Mutating a nanobody against a Roseobacteraceae DUF1127 protein

The target was a DUF1127 domain-containing protein from Roseobacteraceae, possibly just one domain of the full protein. The site was mostly helical, mixing exposed valine, leucine and alanine side chains with several acidic residues and some arginines.

Target sequence: MAQALNATTQTLGFADRFAEFRKNLADRWARYRVYQETLAELSHLDDRDLLDLGMSRSQIRQVALEAAYGN

Starting nanobody: QVQLVETGGGLVQAGGSLRLSCAASGSISGILRMGWFRQAPGKEREFVATISRRRGSTYYADSVKGRFTISRDNGKNMVYLQMHSLKPEDTAIYYCAAGNAAVLDPPEFVNYWGQGTQVTVSS

Here is the predicted structure of the unmutated complex.
């Protein structure tokens, strides 16, 4: 019991911290890709389709940012 | 809020076909993509297919390419997954997914999930 608790509280060595760093970079890159792809898709829509989505062409960047990075 | 309801699951023999349907309701105007994921027992939920709601562009996982077809009801609130040449390894709970982003894979970009429908392919 105590050995498992100690292992839990001392979980992150250098290799573990490096793996966590790489995962965080990959997550940030994935969100950037989602932003870029959402931006591209919305930019190919005509003004009628954008209006049906409830936005103007000037809002495309804000909407893409929110889709990729928003809550 | 958006609700997704799947139908069409069931038991089918290997080599057989099934058609899944997903009905979306609620505040669906902001949805850019709909699609399907599946989860076999003891495995993680995996991407199957996606379709753009406005542009109709499709993308498939390699494991289902050529056997499954995703389609939509003319930009409306229905999405379908037609499955042919089913194999026992296709056995899973199939979930309808929808998102406000242009991608659904990886699944953390999915904003709405359905309850799932069971597909069982017997040998």
């Amino acid at each position: 019991m105590a050995q498992a608790l100690n292992a839990t509280t001392q979980t992150l060595g250098f290799a573990d911290r490096f793996a966590e760093f790489r995962k965080n970079l990959a997550d940030r890159w994935a969100r950037y890709r989602v932003y870029q792809e959402t931006l591209a898709e919305l930019s190919h829509l005509d003004d009628r389709d954008l209006l049906d989505l409830g936005m103007s062409r000037s809002q495309i960047r804000q909407v893409a940012l929110e889709a990729a990075y928003g809550n | 809020q958006v609700q997704l309801v799947e139908t069409g699951g069931g038991l089918v023999q290997a080599g057989g076909s099934l058609r899944l349907s997903c009905a979306a309701s609620g505040s669906i105007s902001g949805i850019l993509r709909m699609g399907w994921f599946r989860q076999a027992p003891g495995k993680e939920r995996e991407f199957v297919a996606t379709i753009s709601r406005r542009r109709g562009s499709t993308y498939y996982a390699d494991s289902v390419k050529g056997r499954f077809t995703i389609s939509r009801d003319n930009g409306k609130n229905m999405v379908y997954l037609q499955m042919h040449s089913l194999k026992p390894e296709d056995t899973a709970i199939y979930y309808c997914a929808a998102g406000n982003a242009a991608v659904l894979d990886p699944p953390e970009f999915v904003n709405y999930w359905g309850q799932g429908t069971q597909v069982t392919v017997s040998s």

All structures and binding outcomes here were computed predictions, and nothing was measured in an assay. Residues are numbered sequentially along each chain, not by an antibody scheme.

In the starting model, the target's Glu41 formed a salt bridge with the nanobody's Arg33 in CDR1 and a hydrogen bond with its Ser52 in CDR2. CDR2 also reached the target's Leu45 and the aspartates beyond it, while CDR3 lay along the target helix around Val34 and Thr38. Each step was made on the best design so far, called the parent, and compared with it.

Step 1, R33Y in CDR1, was predicted to be harmful. The nanobody's arginine had paired with target Glu41, and with tyrosine there the complex could not be modelled with confidence. Tyrosine can donate a hydrogen bond but carries no positive charge, so losing the salt bridge was a likely cause.

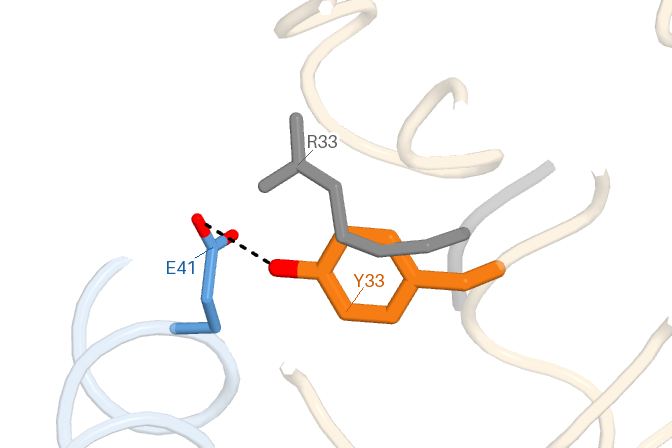
R33Y beside target Glu41, with the old side chain in gray, the new one in orange and target residues in blue. In every panel, a dashed line is a polar contact in that particular model; the text counts only contacts that most of the models share.

In step 2, V103I in CDR3 was predicted to be harmless but no improvement, so the parent stayed. Valine had rested against target Val34, and the longer isoleucine also reached the target's Arg33 and Glu37. Elsewhere, the nanobody's Arg55 gained a hydrogen bond to the backbone of target His44. The extra methyl group seemed to fit, but added contacts did not make a better design.

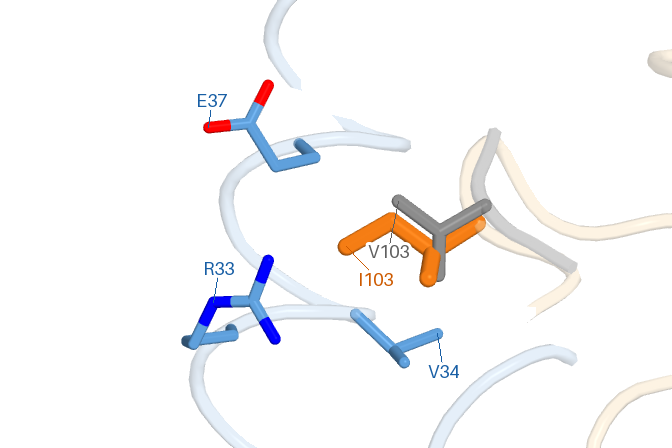
V103I with target Arg33, Val34 and Glu37.

Step 3 made R55Q in CDR2, and the prediction was neutral. Arginine had lain across the target's Glu41, His44 and Leu45, whereas glutamine kept only Leu45. That suggested the charge and reach of this arginine mattered little. The mutation was not kept.

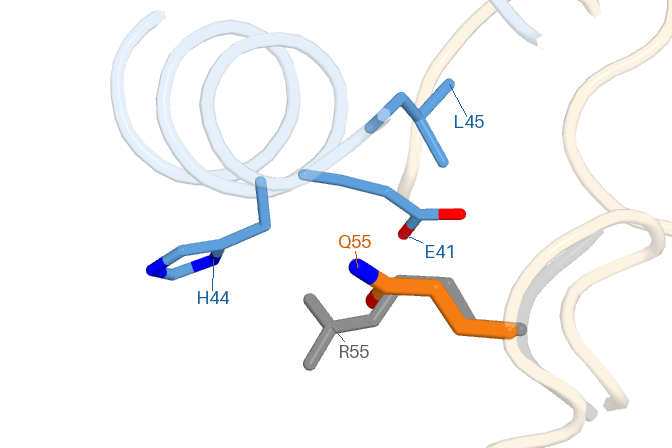
R55Q with target Glu41, His44 and Leu45.

The CDR1 pair G30V/I31L, step 4, made no real predicted difference and was also left behind. Both original residues had only grazed target Leu53, and neither replacement settled against the target. The nanobody's Arg55 also lost its packing on target Leu45, at no evident net cost.

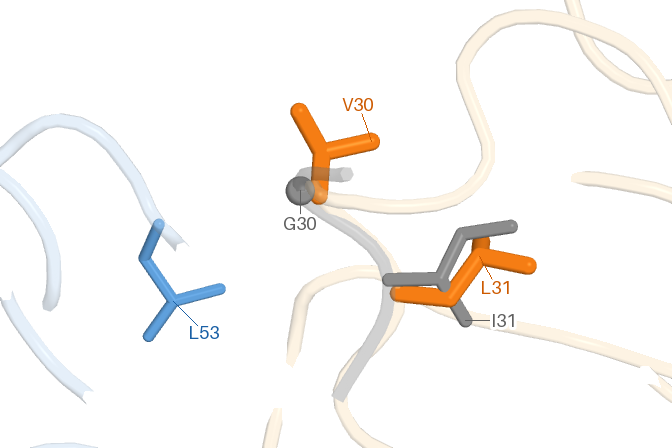
G30V/I31L near target Leu53.

A101P in CDR3 was step 5, and it was predicted to do harm. Alanine had sat just within reach of the target's Val34, Thr38 and Ala67, while the proline variant had no reliable placement. Proline restricts the backbone and removes its amide hydrogen, so it may have distorted the loop next to the nanobody's Ala102, whose backbone hydrogen-bonded to target Thr38.

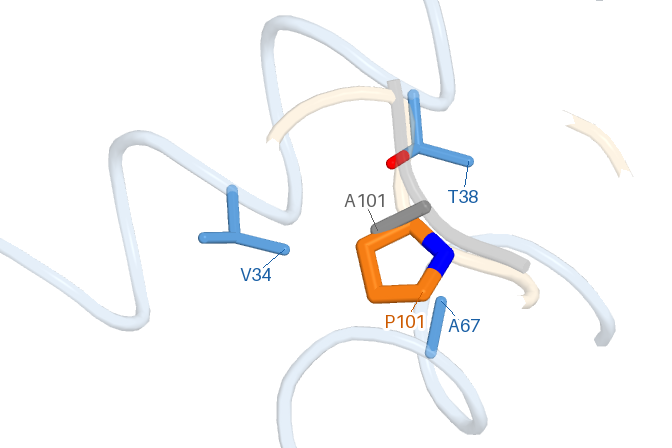
A101P with target Val34, Thr38 and Ala67.

Step 6 tried V103Y, which came out as harmful in the prediction. Valine's contact with target Val34 gave way to an uncertain binding mode. Since isoleucine had been tolerated, the position probably had room for a somewhat larger aliphatic group but not for a bulky aromatic ring.

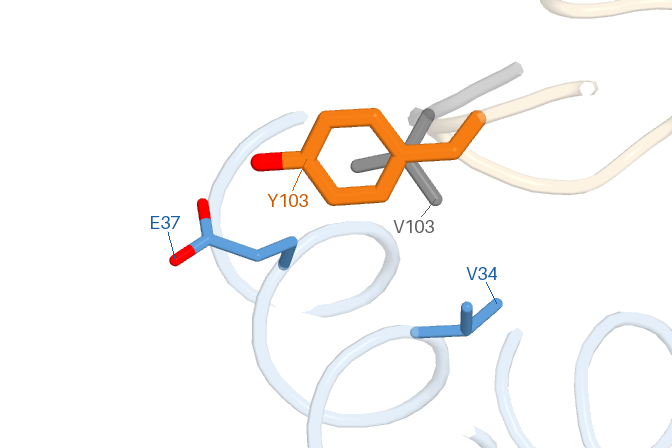
V103Y with target Val34 and Glu37.

For step 7, L32M in CDR1, the predicted effect was harmful. Leucine had nestled against the target's Leu42 and Leu53, and the methionine variant gave no trustworthy complex to inspect. Both side chains are hydrophobic, so leucine's branched shape and lower flexibility may have been what suited this patch.

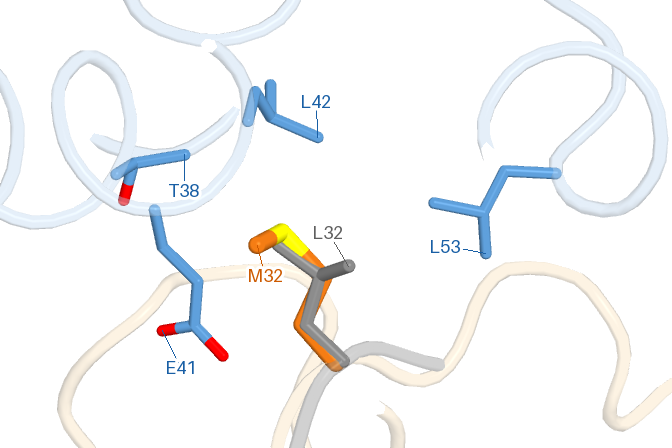
L32M with target Thr38, Glu41, Leu42 and Leu53.

Step 8, S52H in CDR2, was predicted to be harmful. Serine's small hydroxyl had hydrogen-bonded to target Glu41, and with histidine the nanobody's position became uncertain. Histidine can also donate a hydrogen bond, but its ring probably could not do so from the same small space.

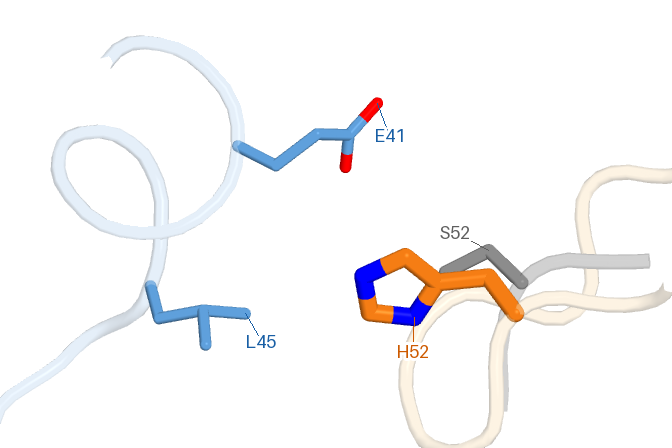
S52H with target Glu41 and Leu45.

At the same position, S52F in step 9 was likewise predicted to be harmful. Phenylalanine had no way to replace the hydrogen bond to target Glu41, and again no convincing complex emerged. Together the two mutations suggested a need for a small polar residue, though they did not separate size from hydrogen bonding.

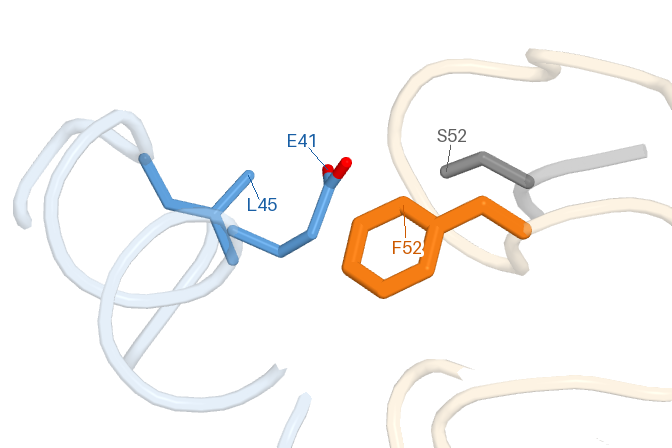
S52F with target Glu41 and Leu45.

Step 10 introduced R54S in CDR2, which was predicted to be helpful and became the new parent. Arginine had packed against the target's Leu45 and Leu53 and formed salt bridges with its Asp49 and Asp52. Serine gave up the salt bridges, stayed on Leu45 and added a hydrogen bond to target Glu41. The nanobody's Leu32 also traded target Leu53 for Glu41. A short hydrogen bond at the centre of the site may have been worth more than salt bridges at its edge, where water competes and a long side chain must be held still.

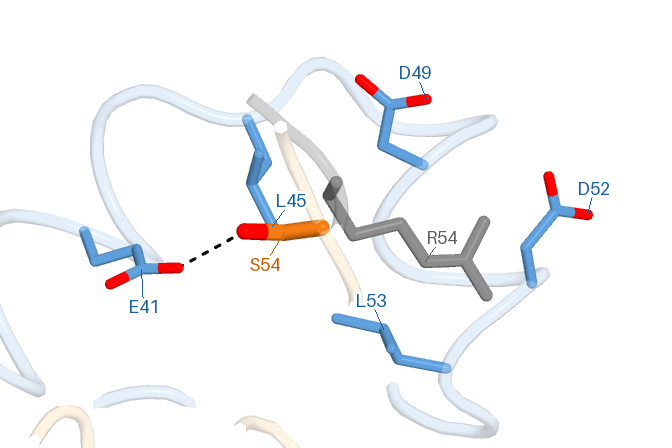
R54S with target Glu41, Leu45, Asp49, Asp52 and Leu53.

Step 11 combined mutations in CDR2 and CDR3, S54N/F109L, and was predicted to be harmful. In the parent, Ser54 had bonded to target Glu41 and touched Leu45, while Phe109 had covered the target's Arg31 and Val34. The double mutant could not be placed reliably. Asparagine may have fitted poorly beside the glutamate, or leucine may have covered the helix less well than a ring, but neither was tested alone.

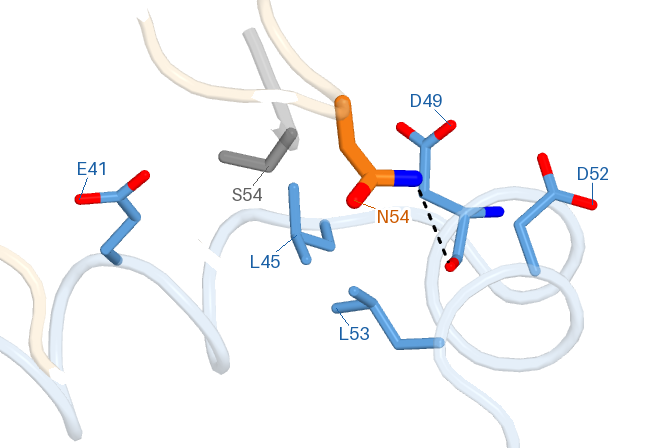
S54N with target Glu41, Leu45, Asp49, Asp52 and Leu53.

In step 12, the CDR3 pair N100I/E108Q was predicted to be very helpful, and both mutations were carried forward. Asn100 had only brushed the target's Thr38 and Ala67, whereas isoleucine packed against its Glu66 and Ala67. Glu108 had formed a salt bridge with target Arg31 but also sat near the like charge of target Asp27. Glutamine gave up that bridge and hydrogen-bonded to Asp27 instead, and the nanobody's Phe109 gained contact with target Ala30. Better nonpolar packing and relief of charge repulsion were both plausible reasons, and the large gain could not be assigned to either mutation.

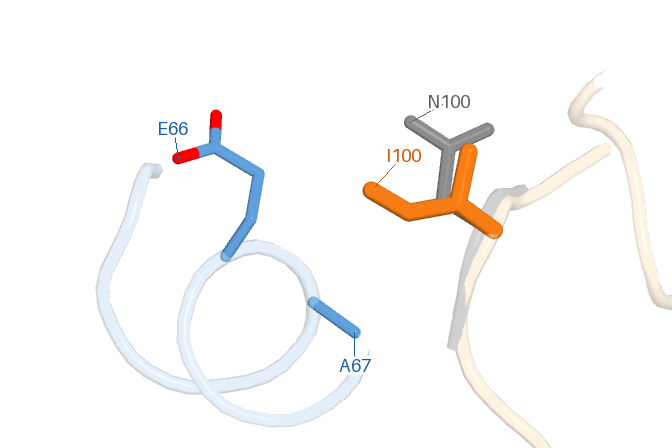
N100I with target Glu66 and Ala67.

S54K, step 13, was predicted to be harmless, with no gain, so serine stayed. Lysine dropped the hydrogen bond to target Glu41, lay along the target's Leu45, Asp49 and Leu53, and formed a salt bridge with its Asp52. The nanobody's Gln108 also picked up a backbone hydrogen bond to target Asn71. A long positive residue could therefore match serine in this parent, so the earlier gain from removing arginine was no general rule against charge here.

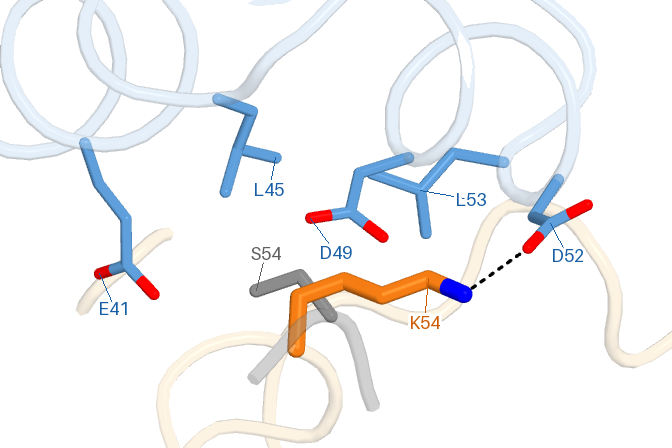
S54K with target Glu41, Leu45, Asp49, Asp52 and Leu53.

Step 14 made A101G in CDR3, a change predicted to be helpful, and this design took over as parent. Alanine had lightly touched the target's Val34, Thr38 and Ala67, and glycine kept only faint contact with the latter two. The nanobody's Gln108 gained the backbone hydrogen bond to target Asn71, but that bond had also appeared in step 13 without a net benefit, so contacts alone did not explain the result. Given the harm from proline, backbone freedom here may have let the loop settle better.

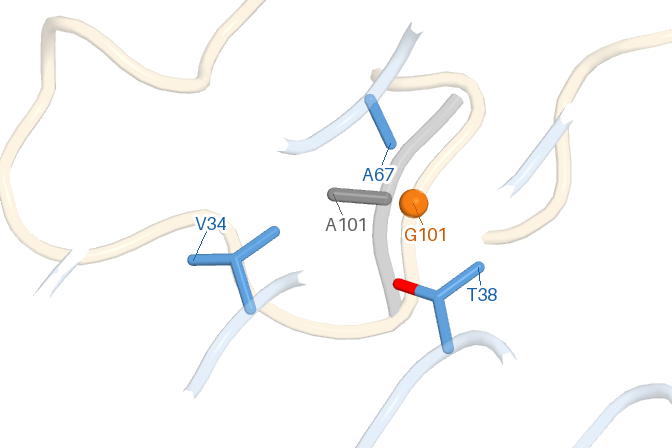
A101G with target Val34, Thr38 and Ala67.

The prediction for step 15, L104S/P106S in CDR3, was harmful. Neither position held a lasting contact with the target before or after, so the interface offered no direct explanation. The original residues may have supported the loop's shape.

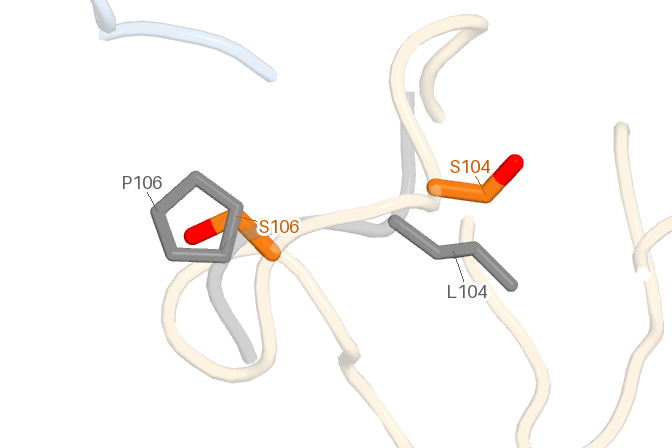
L104S/P106S, with no target residue near enough to be drawn.

Step 16 made L104S alone, and it too was predicted to be harmful. Neither leucine nor serine engaged the target steadily, which pointed to an indirect role for the leucine, perhaps packing within the nanobody. This mutation was enough to do harm by itself, while the effect of P106S remained unknown.

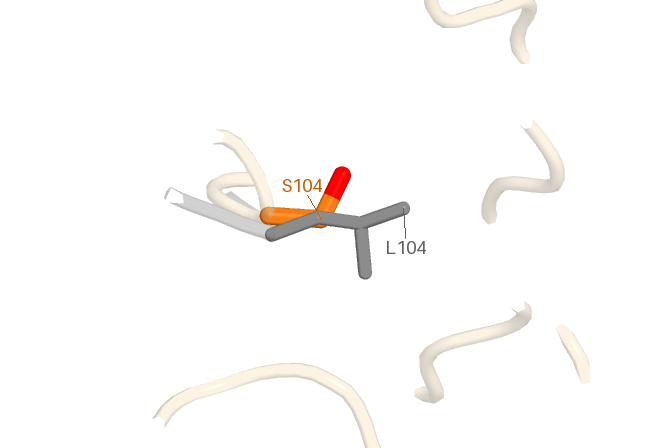
L104S, with no target residue near enough to be drawn.

The best design was the one from step 14, carrying R54S/N100I/A101G/E108Q. It was predicted to be far better than the starting nanobody, although confidence in its modelled interface was only moderate.

Final nanobody: QVQLVETGGGLVQAGGSLRLSCAASGSISGILRMGWFRQAPGKEREFVATISRSRGSTYYADSVKGRFTISRDNGKNMVYLQMHSLKPEDTAIYYCAAGIGAVLDPPQFVNYWGQGTQVTVSS

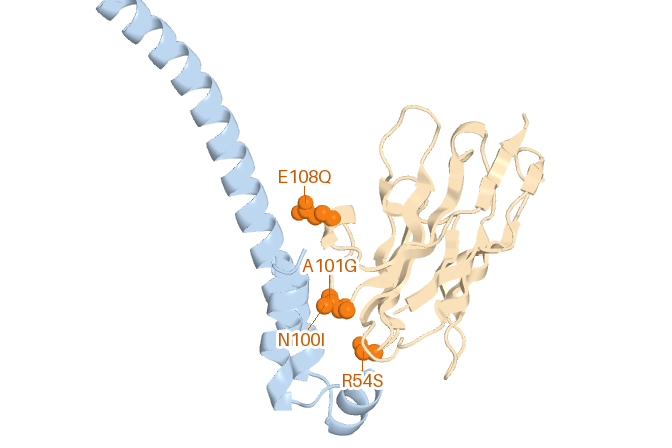
The whole final complex, with the target in pale blue, the nanobody in pale orange and the side chains that differ from the start as orange spheres.

Overall, the predictions favored a binder built around the target's Glu41, with a positive Arg33 to pair with it and small hydroxyl residues, Ser52 and Ser54, to hydrogen-bond to it. Lysine was an equal alternative at binder position 54, and position 55 accepted arginine or glutamine against target Leu45. Around that polar centre they favored well-fitted nonpolar side chains on the binder: Leu32 on target Leu42, Ala102 on target Thr38, valine or isoleucine at 103 on target Val34, and Phe109 over the target's Ala30, Arg31 and Val34. In CDR3 they also preferred a flexible Gly101 and, as a pair, a hydrophobic Ile100 against target Glu66 and Ala67 with a neutral Gln108, whose contact in the final model was the backbone hydrogen bond to target Asn71.

The predictions argued against putting rings at binder positions 33, 52 or 103, methionine at 32, proline at 101, or S54N and F109L together. They also favored keeping Leu104 over a small polar replacement, even though it made no steady contact with the target.